An arginine on a helix beside a β-sheet marked the binding site on the target, a DUF4864 domain-containing protein from Hyphomicrobiales. The binder was a 123-residue nanobody, and both chains are numbered sequentially rather than by an antibody scheme.

Target sequence: MQLIARALIALALLLSCSNGPADAQQKTLAPAAVPAQPSLPVTLEQALYLIRSTLLTLNDANRTGNYTVLRDLAAPDFQARNTAADLGLNFLDLRRRNFDLYGAALLPPQFTEAPSLDPRGMLRLAGYIPTQPQQIKFDLVFQIAAGQWRLFGIAIATPEAAPPQPQAQAAAAKPVAPAQKKSP

Starting nanobody: QVQLVESGGGLVQAGGSLRLSCAASGRTDIIKITAWFRQAPGKEREFVAAVNRDGSTKYADSVKGRFTISRDNAKNTVFLQMNSLKPEDTAVYYCAAGWSYKLTSDEEDYFYWGQGTQVTVSS

Modelled complex:
């Protein structure tokens, strides 16, 4: 994450007051406000909603050539950096191939890394939808804006899928983290 | 994730040349643009050059005609050939990678950054 690597390294050094407040406590006073480790303020269900909503919105944009809804649902910083035309160019390959993202509505996502917050507090969701013959591999970043997670970054790839395994069990609300993030 | 490792920095006389390399590893299939930024001591980081996967390029005005960015698709490596170097080119040079084909100089469009390599141009 470019902004994380630049700003947050310096900011993290300034905020690394991780030596607990224990020495300040002599009475039963309320503890000092500890800068919380960023907890995930999303449930698995919310993460699945964000993944599916984003991918299906992109699918409709690819089908129509109209990327304004995808842009307008995104975080203000994403909107400032991307026009609808920019997004159309970015996904032109998917559109030319008529690559259908409908599988995002039908199949459970598989996480390639655990959902996490970066040092800027942005939510990172990475994984794939196990469609055939090509997977929908996604990397999504969301920024909190006005109390809502709004899209900040999106990457899609379509690698060839491994041959299907018999009877893949859908994990309701608990995706299985597969092997390492490295793509085939 | 994606890791970016710069190499090729060093000390060079004014008028000389250097070639920087940026090797990408990990999930490189999502990278659509790679760029070089630089930061001189006490200055803000500034854009130098970018190349997208289609081979289109963008350059800062201060380096046009002297620097060439190029891409080796087979090796996931991007190069910056720096000719006619001047003392004002002295900086730490950072490789950065993003998810958009748009040739952008905006740092917020780059989601992966290397640790940087020092270039020093002596007069």
């Amino acid at each position: 994450m470019q902004l994380i690597a630049r700003a947050l390294i310096a900011l993290a050094l300034l905020l690394s007051c991780s030596n607990g407040p224990a020495d300040a406590q002599q009475k039963t006073l309320a503890p000092a406000a500890v800068p919380a480790q960023p907890s995930l303020p999303v449930t698995l269900e919310q993460a699945l909603y964000l993944i599916r909503s984003t991918l299906l919105t992109l699918n409709d944009a690819n089908r129509t050539g109209n990327y304004t809804v995808l842009r307008d649902l995104a975080a203000p910083d994403f909107q400032a950096r991307n026009t609808a035309a920019d997004l159309g160019l970015n996904f032109l390959d998917l559109r030319r191939r008529n690559f259908d993202l409908y599988g995002a509505a039908l199949l459970p996502p598989q996480f390639t890394e655990a959902p996490s917050l970066d040092p800027r507090g942005m939510l990172r969701l990475a994984g794939y939808i196990p469609t055939q013959p090509q997977q929908i591999k996604f990397d999504l970043v969301f920024q909190i804006a006005a109390g809502q997670w709004r899209l900040f970054g999106i990457a899609i790839a379509t690698p060839e899928a491994a041959p299907p395994q018999p009877q893949a069990q859908a994990a309701a609300a608990k995706p299985v983290a597969p092997a390492q993030k490295k793509s085939p | 994730q994606v890791q970016l490792v710069e190499s090729g920095g060093g000390l060079v006389q004014a008028g000389g040349s250097l070639r920087l390399s940026c090797a990408a590893s990990g999930r490189t299939d999502i990278i659509k643009i790679t760029a070089w930024f630089r930061q001189a001591p006490g200055k803000e980081r500034e854009f130098v050059a970018a190349v997208n996967r289609d081979g289109s390029t963008k350059y800062a005005d201060s380096v046009k005609g002297r620097f060439t960015i190029s891409r080796d698709n087979a090796k996931n490596t991007v190069f910056l050939q720096m000719n006619s170097l001047k003392p004002e080119d002295t900086a730490v040079y950072y490789c950065a990678a993003g998810w958009s084909y748009k040739l952008t100089s905006d740092e917020e469009d780059y989601f992966y950054w290397g640790q940087g390599t020092q270039v020093t141009v002596s007069s």

In the starting model, the binder's CDR3 reached from that arginine, R81, and the helical target residues D86 and N90 onto the sheet, while CDR1 lay near target K137. All structures were computed, and every effect was derived by comparing predicted interfaces rather than by measurement. Each variant was made from the parent, meaning the best design up to that point.

In terms of binding the target, K102L was predicted to make the binder inferior to the parent. In CDR3, K102 had formed a salt bridge with target D86 and a hydrogen bond to the backbone of target R81. Leucine can provide neither, which may explain why the variant could not be placed reliably.

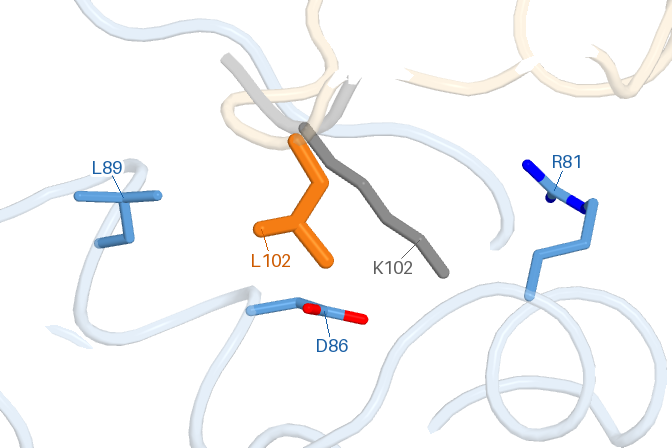
K102L overlaid on the parent's pose near target R81, D86 and L89, with the old side chain gray, the new one orange and target residues blue. Here and below, any dashes link polar atoms that lie close in one sampled model; the text counts only contacts that most of the models share.

Versus the parent, the D29Y variant was predicted to be the weaker binder. This CDR1 aspartate had only grazed target K137 and A157, yet with tyrosine no dependable pose emerged. Such slight contacts did not explain the result, although a negative charge near the lysine may have helped.

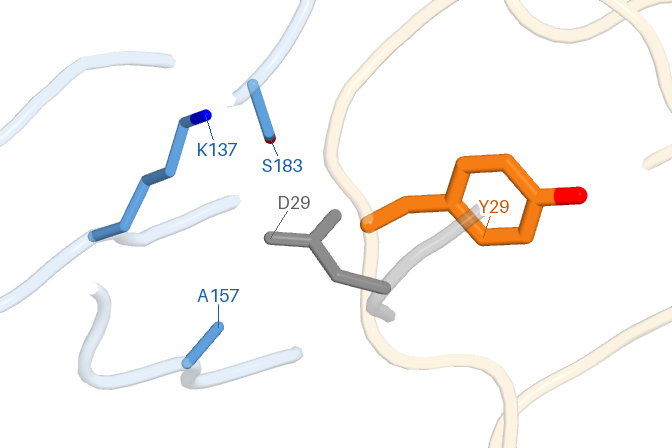
D29Y overlaid on the parent's pose near target K137 and A157.

The I33V/Y101R variant's computed affinity sank below the parent's, and its placement was uncertain. Binder I33, in CDR1, had made no consistent target contact, whereas Y101, in CDR3, had rested against target N90 and hydrogen-bonded to it through its own backbone. The effects of the two substitutions could not be separated.

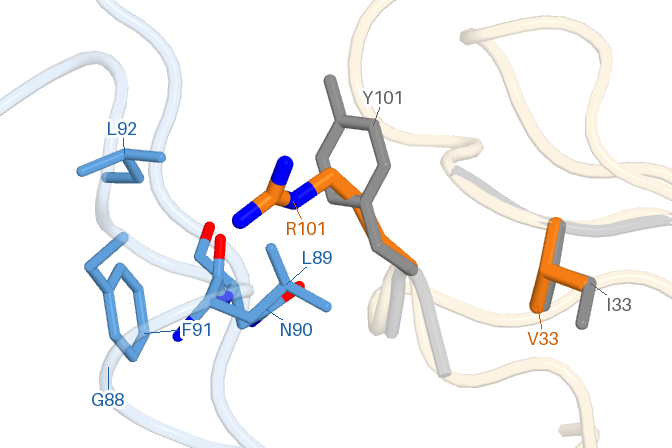
I33V/Y101R overlaid on the parent's pose near target L89, N90 and F91.

W99L rendered the binder less potent in the prediction. This CDR3 tryptophan had covered target D139, V141, G153, I154 and A155, a largely nonpolar stretch of sheet. The leucine variant found no well-defined pose, suggesting that a smaller hydrophobic group could not replace the broad indole ring.

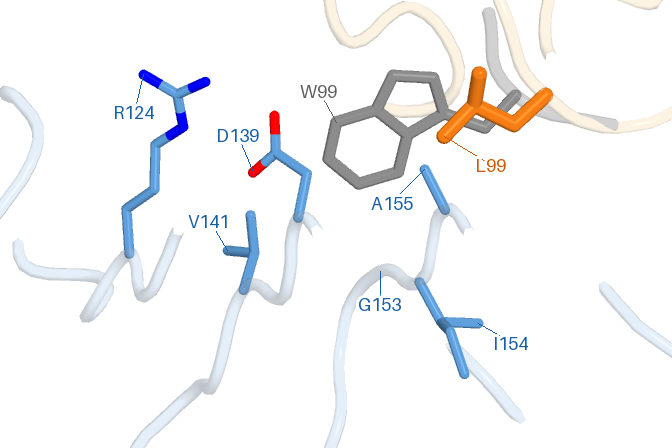
W99L with target D139, V141, G153, I154 and A155.

For target binding, W99K presumably left the binder inferior to the parent, and the model offered no trustworthy pose. Lysine could in principle pair with target D139, but like leucine it lacks a flat ring. Both results pointed to a need for wide coverage of the sheet.

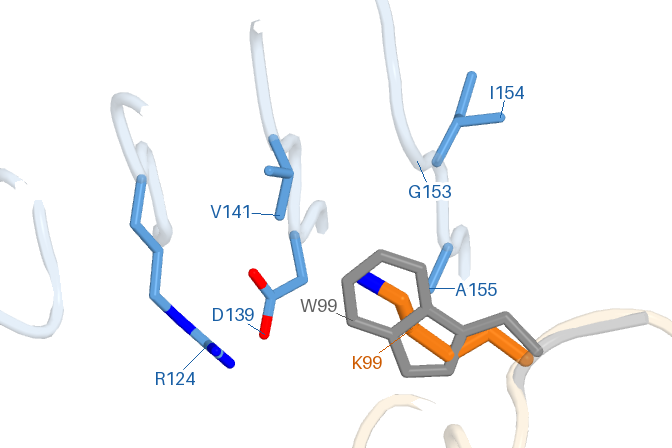
W99K overlaid on the parent's pose near target D139, V141, G153 and A155.

Compared with the parent, the F111L variant was expected to bind more weakly. Binder F111, in CDR3, had lain against target F152. Leucine kept the hydrophobic character but gave no reliable pose, so the size or aromaticity of the ring probably mattered.

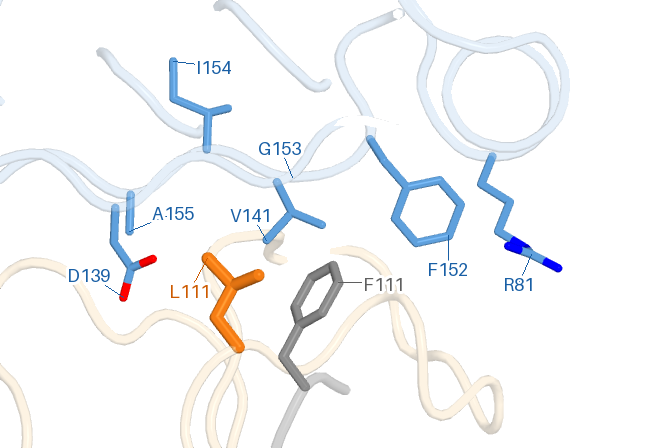
F111L with target V141, F152 and G153.

The S100R variant's predicted affinity fell below the parent's. The CDR3 serine had made only marginal contact with target N90, and the arginine variant could not be positioned with confidence. A long side chain may have been hard to accommodate between binder W99 and Y101, both of which engaged the target.

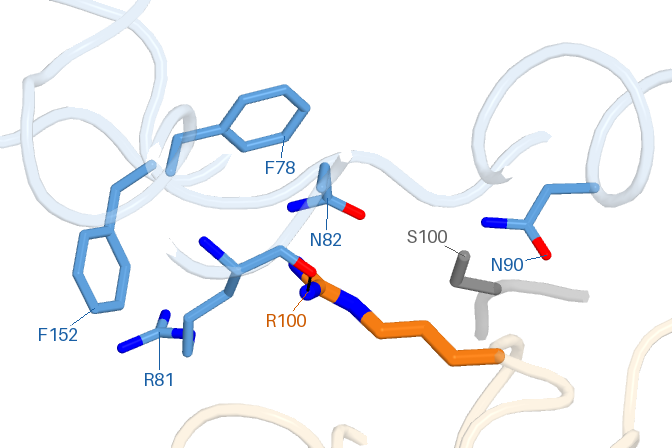
S100R with target R81, N82, N90 and F152.

F111N made the binder less potent, as modelled. A small polar amide replaced the ring that had met target F152, and the pose became uncertain. Together with F111L, this suggested a preference for an aromatic partner there.

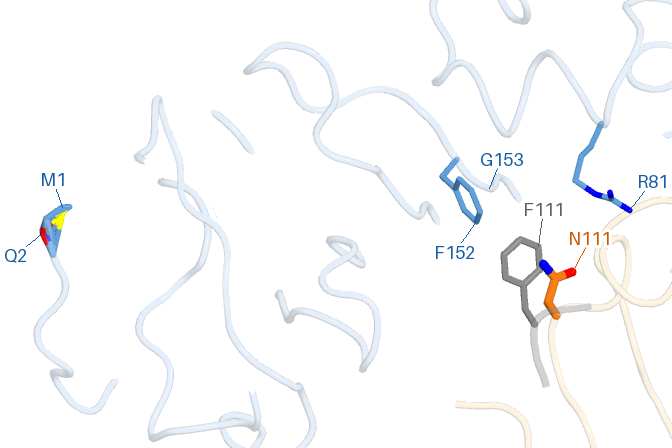
F111N with target R81, F152 and G153.

In terms of binding the target, E108L was predicted to make the binder superior to the parent. The CDR3 glutamate had formed a salt bridge with target R81 but also sat close to the like charge of target D77. Leucine packed against R81 and F152 instead. The pose shifted, with binder F111 gaining contact with target G153 and binder Y112 losing its hydrogen bond to target R124. Relief of repulsion and added nonpolar contact apparently outweighed the lost polar bonds. E108L was carried forward.

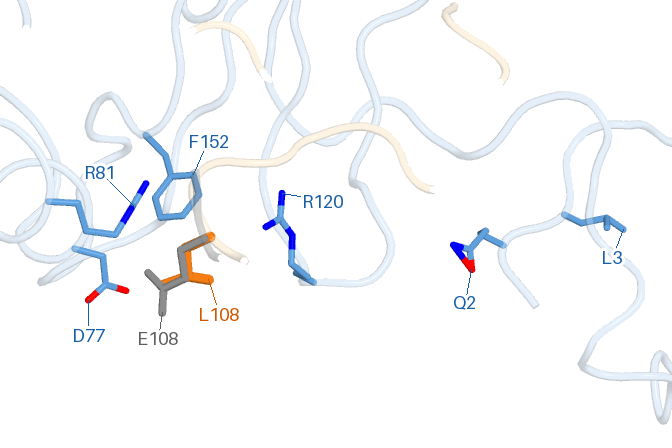
E108L with target D77, R81, R120 and F152.

Versus the new parent, the R27E variant was predicted to be the stronger binder. In CDR1, R27 had formed a salt bridge with target D139, but it also pressed against the positively charged target K137. Glutamate kept the contact with K137 and turned a likely repulsion into a salt bridge. R27E was retained.

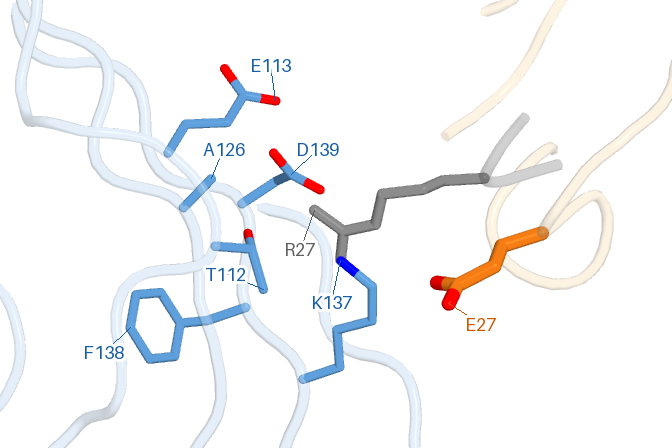
R27E with target E113, K137 and D139.

The E27S variant's computed affinity stayed about level with the parent's. Serine exchanged the salt bridge and packing against target K137 for a hydrogen bond to the same residue. The earlier gain therefore seemed to come mainly from removing the arginine. The parent kept E27.

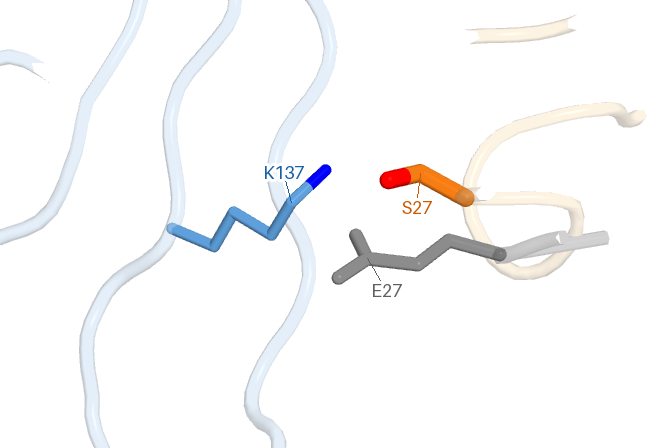
E27S with target K137.

S100Y rendered the binder less potent in the prediction. In this parent, the serine hydrogen-bonded to target N90. Tyrosine instead leaned on N90 and bonded to the backbone of target I154, while binder Y112 gained a hydrogen bond to target D139. These added contacts did not account for the decline, but both tyrosine and arginine were consistent with a position suited to a small residue.

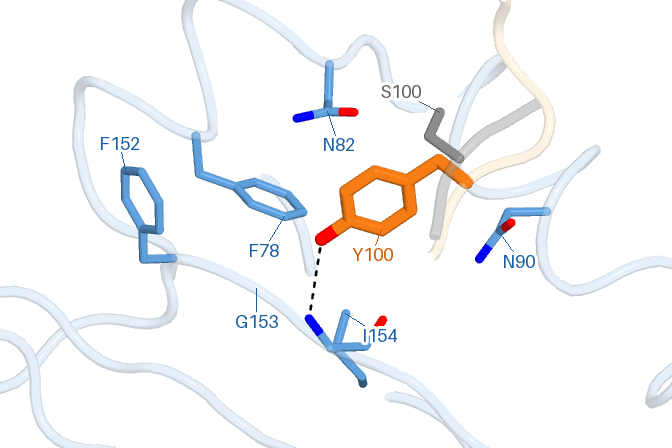
S100Y with target N90, F152, G153 and I154.

For target binding, E27Q presumably left the binder on par with the parent. Glutamine still lay against target K137, without a salt bridge, and the pose shifted. As with serine, a neutral polar residue appeared sufficient, and E27 remained.

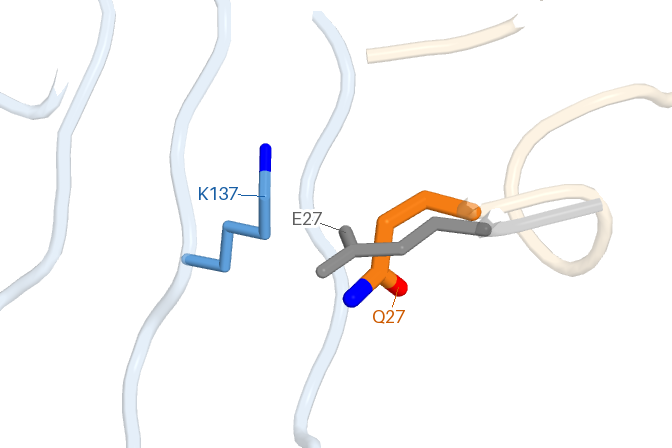
E27Q with target K137.

Relative to the parent, the D106E variant was expected to bind about equally well. The CDR3 aspartate only brushed target R81 in this parent, and the longer glutamate made no persistent contact. Little was evidently at stake in the exchange, which was not adopted.

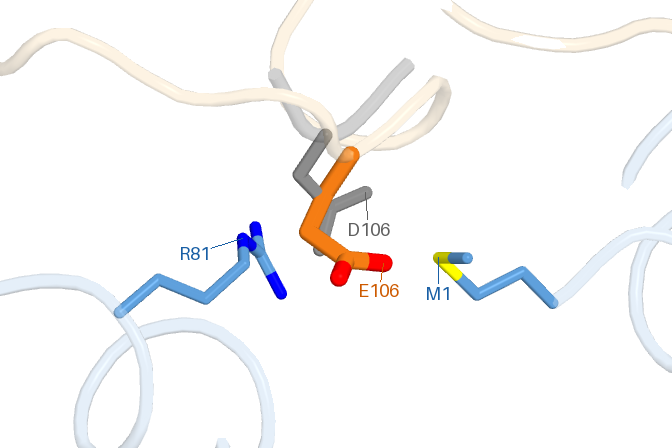
D106E with target R81.

The Y101P variant's predicted affinity remained close to the parent's. Tyrosine had touched target L89 and N90, with a backbone hydrogen bond to the latter, and proline kept only the packing against N90. Binder K32 meanwhile gained hydrogen bonds to N90, including its backbone, perhaps compensating. The aromatic ring thus seemed dispensable, although the parent kept Y101.

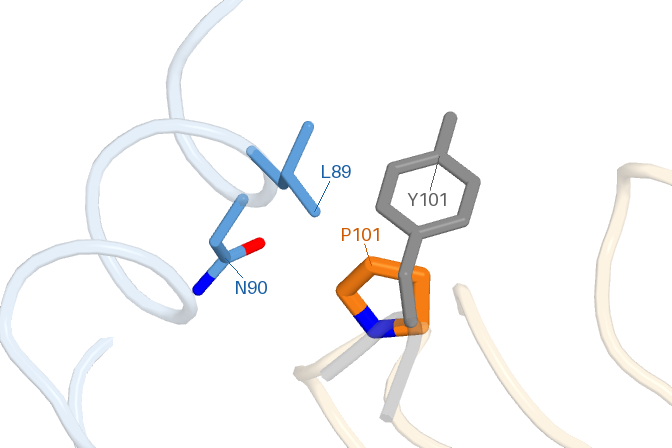
Y101P with target L89 and N90.

I30F/I33S rendered the binder far more potent, as modelled. In CDR1, I30 had touched only target A155 and A157, whereas phenylalanine spread over K137, F138, D139, A155, I156 and A157. Binder Q1, in the framework, also gained contacts with target A126 and K137 and a hydrogen bond to the backbone of F138. Neither isoleucine nor serine at binder position 33 made steady target contact. Broader coverage of the sheet was a plausible explanation, but neither substitution was tested alone, and S33 might have affected the loop's shape. Both were carried forward.

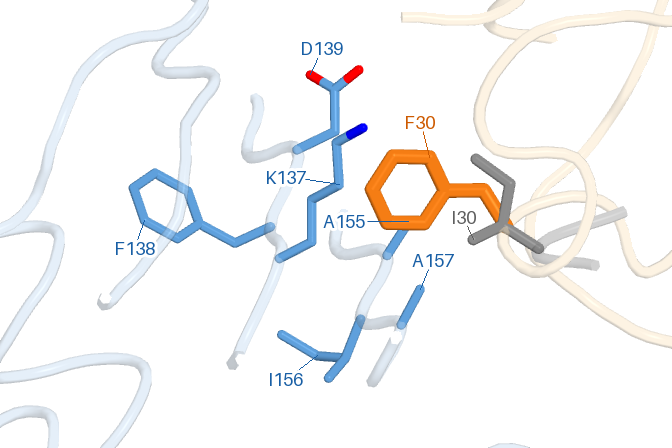
I30F with target K137, F138, D139, A155, I156 and A157.

In terms of binding the target, D109E was predicted to leave the binder on par with the parent. The CDR3 glutamate preserved the salt bridge to target R81 but not the aspartate's packing against it, and binder D106 lost the salt bridge it made to R81 in this parent. Either acid appeared adequate, and D109 was kept.

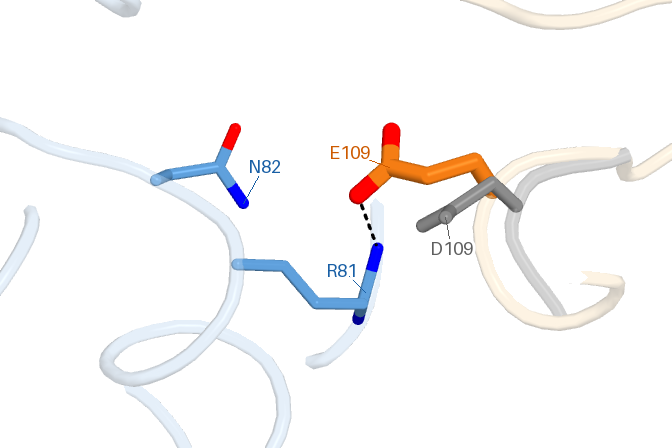
D109E with target R81 and N82.

The best design overall was R27E/I30F/I33S/E108L. It was predicted to bind far better than the starting nanobody, with a confidently modelled interface.

Final nanobody: QVQLVESGGGLVQAGGSLRLSCAASGETDFIKSTAWFRQAPGKEREFVAAVNRDGSTKYADSVKGRFTISRDNAKNTVFLQMNSLKPEDTAVYYCAAGWSYKLTSDELDYFYWGQGTQVTVSS

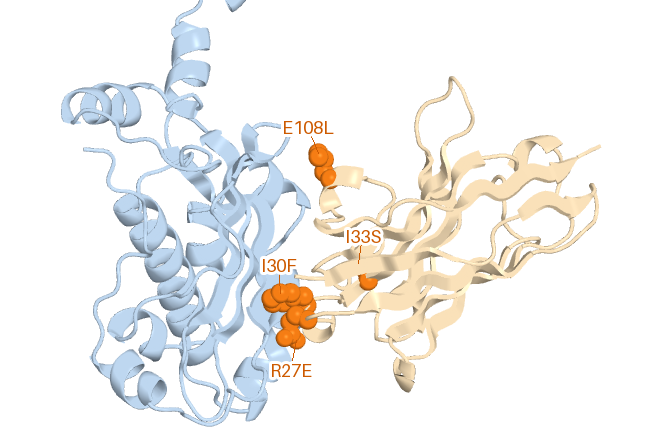
The whole final complex, with the target pale blue, the binder pale orange and side chains that differ from the start shown as orange spheres.

Taken together, the predictions favored aromatic side chains across the target's sheet. Binder W99 covered target D139, V141 and G153 to A155, and binder F111 met target V141, F152 and G153; each smaller replacement tried at these positions fared worse. Binder F30 extended the coverage to target K137 to D139 and A155 to A157, although its benefit was seen only together with S33.

On the helical side, the models favored a lysine at binder position 102, against target D86 and the backbone of R81, and accepted either acid at position 109 to pair with R81. Position 108, where glutamate had lain near target D77, did better with leucine. Serine was preferred at position 100, while position 101 tolerated proline as well as tyrosine against target N90. Facing target K137, binder position 27 suited an acidic or neutral polar residue. The predictions argued against arginine at 27, tyrosine at 29, bulky residues at 100 and glutamate at 108, and against giving up the lysine at 102 or the rings at 99 and 111.